Student: What is the starting design, and how does it sit?

Tutor: It is a nanobody against a bacterial DUF721 domain-containing protein, with both chains numbered sequentially rather than by an antibody scheme.

Target: MPKPTPMKPTPVHKAVEALLRDKKYQKGLRLALIEERWAEIVGEQIAKYAHVQGLEKGRLLIQCDHDVWRATLHHTKPELLGRIEQVVGKGIVKEIFLN

Starting nanobody: QVQLVETGGGLVQPGGSLRLSCTASGFTFSLSAMTWYRQAPGKQRELVAVIDSDGSDTNYTDSVRGRFTISRDNTKNMVYLQMNSLKPEDTAVYYCNVIFSNSWGQGTQVTVSS

Here is the predicted structure of the unmutated complex.
Amino acid sequence: MPKPTPMKPTPVHKAVEALLRDKKYQKGLRLALIEERWAEIVGEQIAKYAHVQGLEKGRLLIQCDHDVWRATLHHTKPELLGRIEQVVGKGIVKEIFLN
Amino acid sequence: QVQLVETGGGLVQPGGSLRLSCTASGFTFSLSAMTWYRQAPGKQRELVAVIDSDGSDTNYTDSVRGRFTISRDNTKNMVYLQMNSLKPEDTAVYYCNVIFSNSWGQGTQVTVSS
Repeated sequence: MPKPTPMKPTPVHKAVEALLRDKKYQKGLRLALIEERWAEIVGEQIAKYAHVQGLEKGRLLIQCDHDVWRATLHHTKPELLGRIEQVVGKGIVKEIFLN
Repeated sequence: QVQLVETGGGLVQPGGSLRLSCTASGFTFSLSAMTWYRQAPGKQRELVAVIDSDGSDTNYTDSVRGRFTISRDNTKNMVYLQMNSLKPEDTAVYYCNVIFSNSWGQGTQVTVSS
């Protein structure tokens, strides 16, 4: 329950609570959090040229607009992974794929 | 905390050269890619060059390719930008940074004017 004040359950409230416990929905929330905080994770300059495209089976796909950013992110994958883990926790992203 | 100190800017004539230096601290320098950016008055900060952690891979924005060279010395925690064949459009404040940082130094002013 995210609220401090108790509320009488309604059909919509119960549906939201069921979605929040769904493991598939939880993975969608983690991807959305990565997307929302992307500039915090990679810095505002890199966020202009590298874009999160998806998260599948622990594989985060990032599209890079320029070869220089693709190469740079490739060589910095361990540091990038650590910063992502600070946002969404360990075990959510296992690999970074650069396209 | 990431700390960056840029030096080496100045006033030069078109066609001249400058060497910028950057002292970096507050992170594991030898494991981090480093960048140079520049910002001209009224413009957004733009990428100039990038160098990977061991210096083996570099790349440049098109407008400086062939004229500027990024390098690093991991024993001194320093990054350099050698700027040759300078043009008036290279006039800007130049900043170094580590790849994922939103922390910035004061930068160093480069002015190319006759």

Its CDR3 residues Ile99 and Phe100 lie against target helices, while framework Tyr37, Leu47 and Trp104 together cover the target's Gln45, Val68 and Trp69. All structures and binding outcomes here are computer predictions, not measurements.

Student: Round one changes Asn59 to Val and Phe100 to Met. What do the original residues touch?

Tutor: Asn59, in CDR2, touches target Val68, and Phe100 fills a largely hydrophobic patch around target Val42, Ile46, Leu73 and Leu80. The variant is a better predicted binder and becomes the parent sequence. Val59 meets target Ala71, Met100 covers less of the patch, and the binder's Ala33 backbone gains a hydrogen bond to target Glu79. Neither mutation can be credited alone.

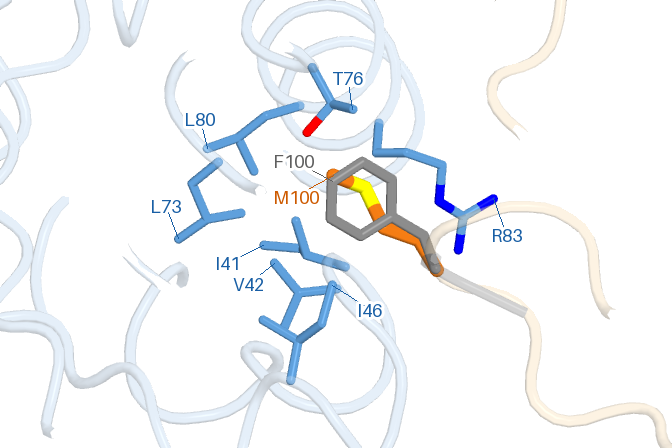
Phe100 to Met near target Val42, Ile46 and Leu80, with old side chains gray, new ones orange and target residues blue. These views use one predicted model apiece and draw its polar contacts as dashes; only those that persist from model to model count as bonds in the text.

Student: What about Val50 to Ile with Asp52 to Asn, in CDR2?

Tutor: Val50 rests on target Thr72, and Asp52 grazes target His75. The pair ranks worse, so the parent sequence stands. The contacts stay the same and do not explain why.

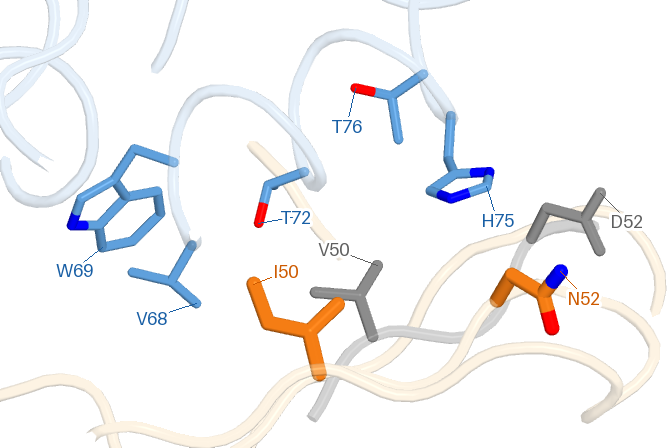
Val50 to Ile and Asp52 to Asn near target Thr72 and His75.

Student: And Asp57 to Leu with Ile99 to Tyr?

Tutor: Asp57 lies against target His75, and Ile99 against target Ile46, Thr76 and Glu79. This comes out far behind in the prediction, with no reliable placement. Tyrosine may crowd the helices, though Leu57 could also be responsible.

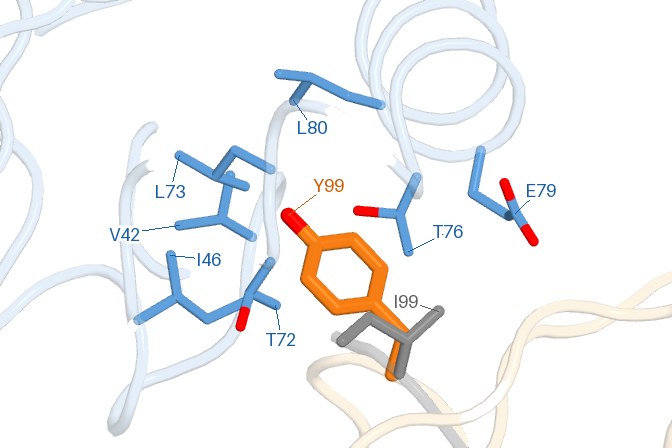
Ile99 to Tyr, overlaid on the earlier pose, near target Ile46 and Thr76.

Student: Met100 to Tyr, on its own?

Tutor: Met100 touches target Val42, Glu79, Leu80 and Arg83. Tyrosine ranks better and is carried forward. It also reaches target Ile46 and hydrogen-bonds to target Thr76, so the ring probably fills the patch more fully.

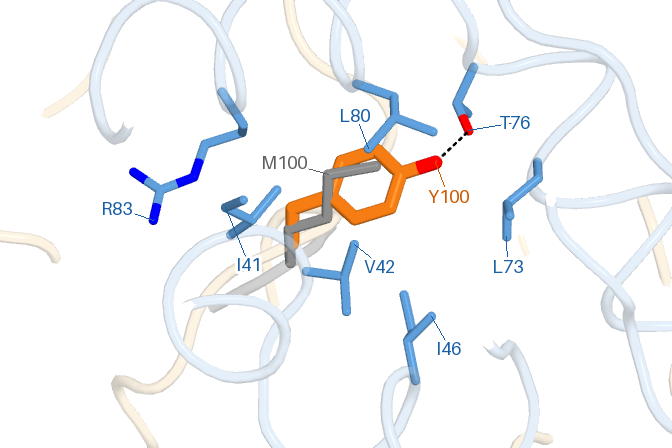
Met100 to Tyr near target Val42, Ile46 and Thr76.

Student: Ile99 to Leu with Tyr100 to Arg?

Tutor: Both residues contact target Ile46, Thr76 and Glu79. The result is a much poorer predicted binder, without a dependable pose. Burying a charge in a hydrophobic patch is likely costly, and leucine's different branching may contribute.

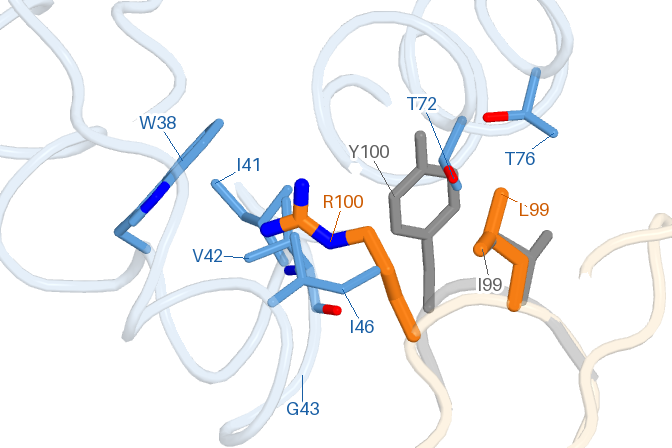
Ile99 to Leu and Tyr100 to Arg, overlaid on the earlier pose, near target Val42 and Ile46.

Student: Leu31 to Met with Asn102 to Leu?

Tutor: Leu31, in CDR1, only brushes target Glu79, while Asn102 hydrogen-bonds to the backbone of target Ala39 and Glu44. The variant ranks far worse, and its position is uncertain. Leucine's side chain cannot make those bonds, which is a plausible cause.

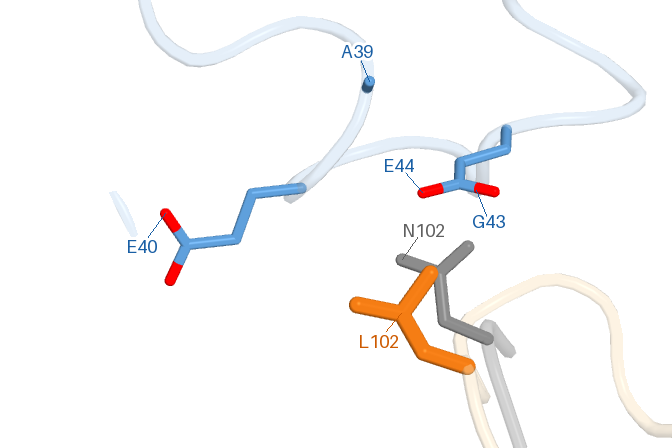
Asn102 to Leu, overlaid on the earlier pose, near target Ala39 and Glu44.

Student: Ile99 to Val with Tyr100 to Met?

Tutor: These again sit against target Ile46, Thr76 and Glu79. The pair falls far behind in the prediction, with no trustworthy pose. Met100 was tolerated earlier, so shortening residue 99, alone or in combination, may leave too little packing.

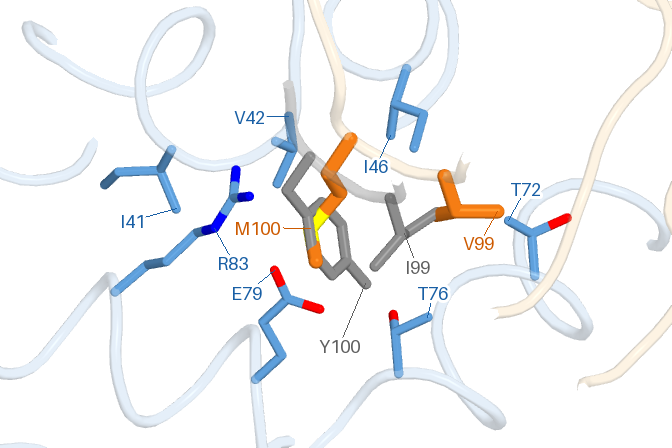
Ile99 to Val and Tyr100 to Met near target Val42, Ile46 and Thr76.

Student: Tyr100 to Lys with Ser101 to Arg?

Tutor: Tyr100 occupies the hydrophobic patch, and Ser101 skims target Gly43. This is a far poorer predicted binder that finds no convincing placement. Lysine probably suits the patch badly, and target Arg83 may repel the added positive charges.

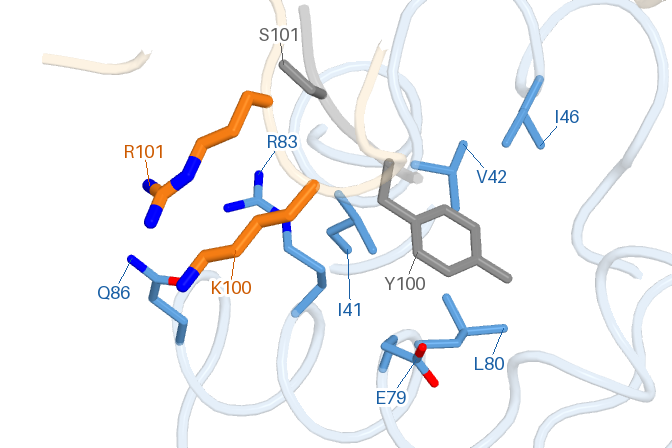
Tyr100 to Lys and Ser101 to Arg, overlaid on the earlier pose, near target Val42, Glu79 and Arg83.

Student: Ala33 to Thr, in CDR1?

Tutor: Ala33 bonds to target Glu79 through its backbone. Threonine ranks far worse. It keeps that bond, adds another to Glu79 and touches target Thr76, while the binder's Leu47 loses target Val68. Perhaps the extra bulk nudges the nanobody out of place, outweighing the new contacts.

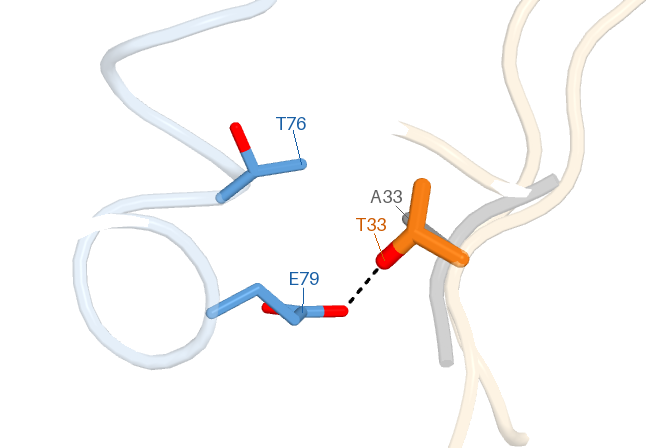
Ala33 to Thr near target Thr76 and Glu79.

Student: Ala33 to Phe with Ile99 to Phe?

Tutor: Both residues meet target Glu79, and Ile99 also touches Ile46 and Thr76. The prediction puts this far behind, with no settled pose. Two rings may simply not fit there.

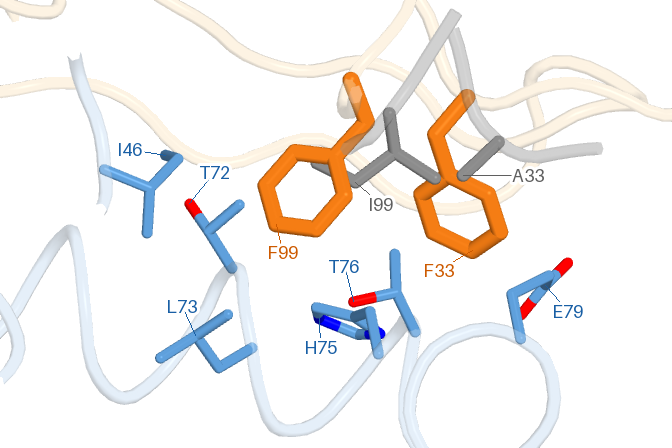
Ala33 to Phe and Ile99 to Phe near target Ile46, Thr76 and Glu79.

Student: Asp57 to Ser with Tyr100 to Phe?

Tutor: Asp57 touches target His75, and Tyr100 hydrogen-bonds to target Thr76. The variant comes out ahead in the prediction and becomes the parent sequence. Ser57 keeps His75, while Phe100 gives up the hydrogen bond but reaches target Leu73. Deeper nonpolar packing may help, though the serine could matter too.

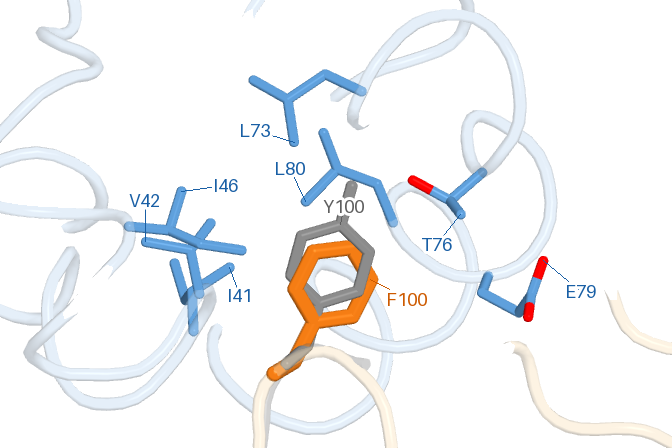
Tyr100 to Phe near target Ile46, Leu73 and Leu80.

Student: Ser32 to Arg with Ser101 to Thr?

Tutor: Ser32, in CDR1, scarcely reaches target Glu79, and Ser101 now has no steady contact. This is a better predicted binder, and both mutations are kept. Arg32 forms a salt bridge with Glu79, Thr101 brushes target Val42 and Gly43, and Phe100 gains target Thr76. The charge pairing is the likeliest reason, but it is not isolated.

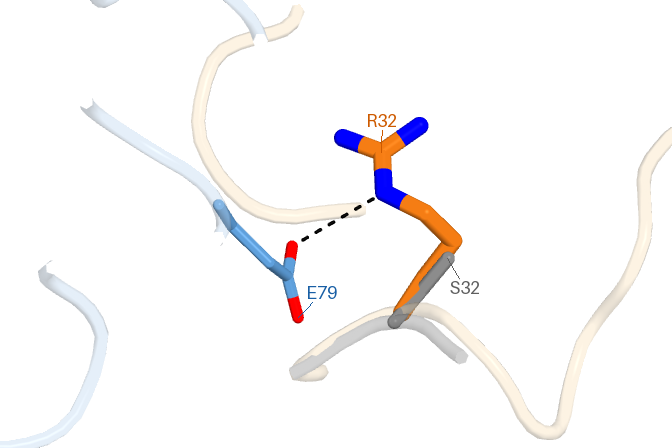
Ser32 to Arg near target Glu79.

Student: Arg32 to Tyr with Phe100 to Leu?

Tutor: Arg32 makes that salt bridge, and Phe100 fills the patch. The pair ranks far worse and cannot be placed reliably. Losing either the charge or the ring could explain it.

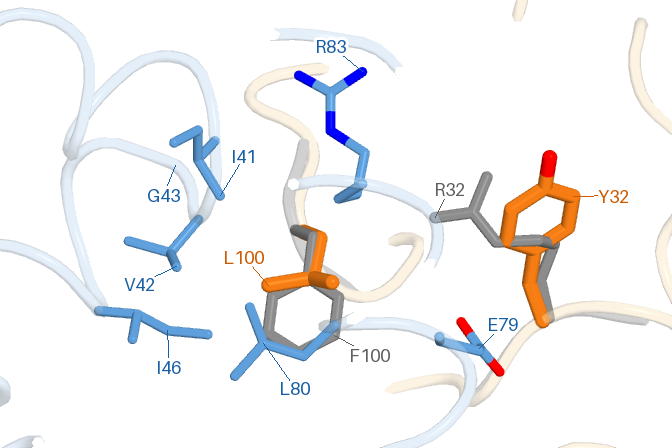
Arg32 to Tyr and Phe100 to Leu, overlaid on the earlier pose, near target Ile46, Glu79 and Leu80.

Student: Phe100 to Tyr, by itself?

Tutor: Phe100 touches target Val42, Ile46, Leu73, Thr76, Glu79 and Leu80. Tyrosine comes out far behind in the prediction. It hydrogen-bonds to Thr76 but loses Leu73, and the pose shifts. Although it outranked methionine earlier, its hydroxyl apparently fits poorly in this parent sequence.

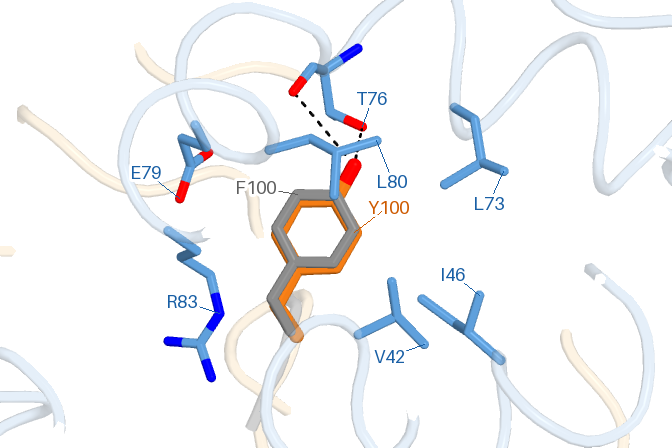
Phe100 to Tyr near target Leu73 and Thr76.

Student: And Phe100 to Leu alone?

Tutor: The ring makes those same contacts. Leucine gives a much poorer predicted binder, with no credible pose even though Arg32 remains. Hydrophobicity alone seems insufficient, and shape and reach probably matter too.

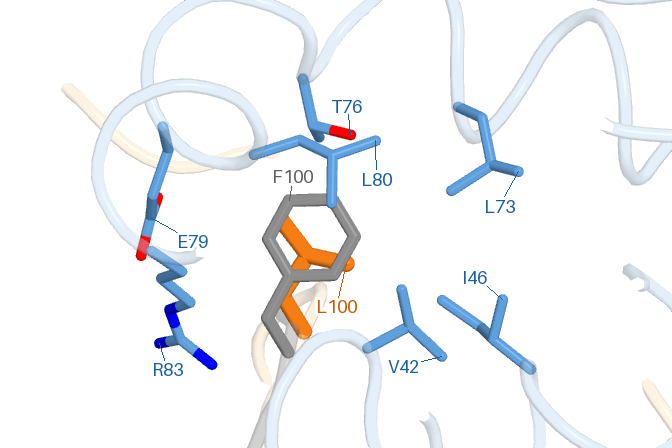
Phe100 to Leu near target Val42, Ile46, Leu73 and Leu80.

Student: Asn102 to Thr?

Tutor: Asn102 lies against target Glu44 and hydrogen-bonds to its backbone. Threonine ranks worse. It only grazes target Gly43 and Glu44, and is probably too short to keep the bond.

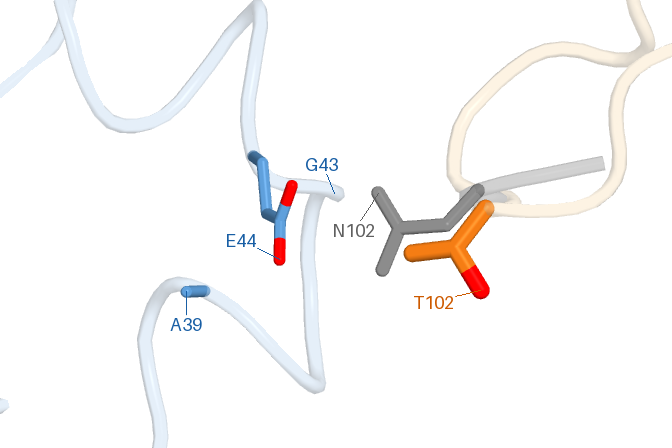
Asn102 to Thr near target Gly43 and Glu44.

Student: Which design is best overall?

Tutor: The parent sequence from round twelve, which differs from the start by Ser32 to Arg, Asp57 to Ser, Asn59 to Val and Ser101 to Thr. It is a far better predicted binder than the start, with a confidently modelled interface.

Final nanobody: QVQLVETGGGLVQPGGSLRLSCTASGFTFSLRAMTWYRQAPGKQRELVAVIDSDGSSTVYTDSVRGRFTISRDNTKNMVYLQMNSLKPEDTAVYYCNVIFTNSWGQGTQVTVSS

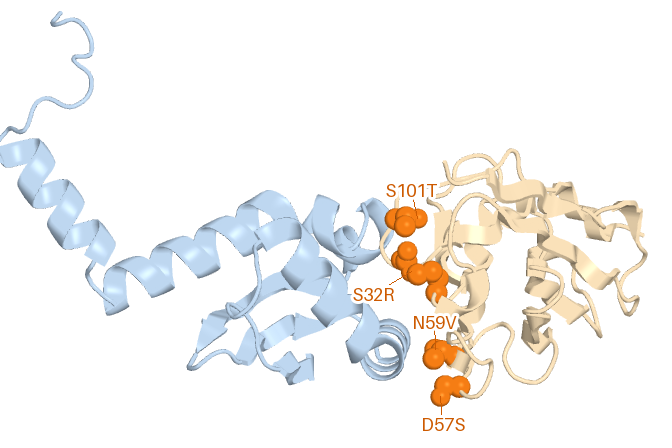
The final complex, with the target pale blue, the binder pale orange and side chains that differ from the start as orange spheres.

Student: So what does this target want from a binder?

Tutor: The predictions favor phenylalanine at binder position 100, filling the patch of target Val42, Ile46, Leu73 and Leu80. Beside it they favor Ile99, although its replacements all came with other mutations. Target Glu79 is well served by Arg32 and the backbone of a small Ala33, and the backbone of target Glu44 by the amide of Asn102. On the binder's CDR2, Val50, Ser57 and Val59 follow the target helix at Thr72, His75 and Ala71, while the framework covers target Gln45, Val68 and Trp69. The predictions argue against added bulk at 33, leucine or positive charge at 100, tyrosine there in the final design, and any residue at 102 that loses the hydrogen bond.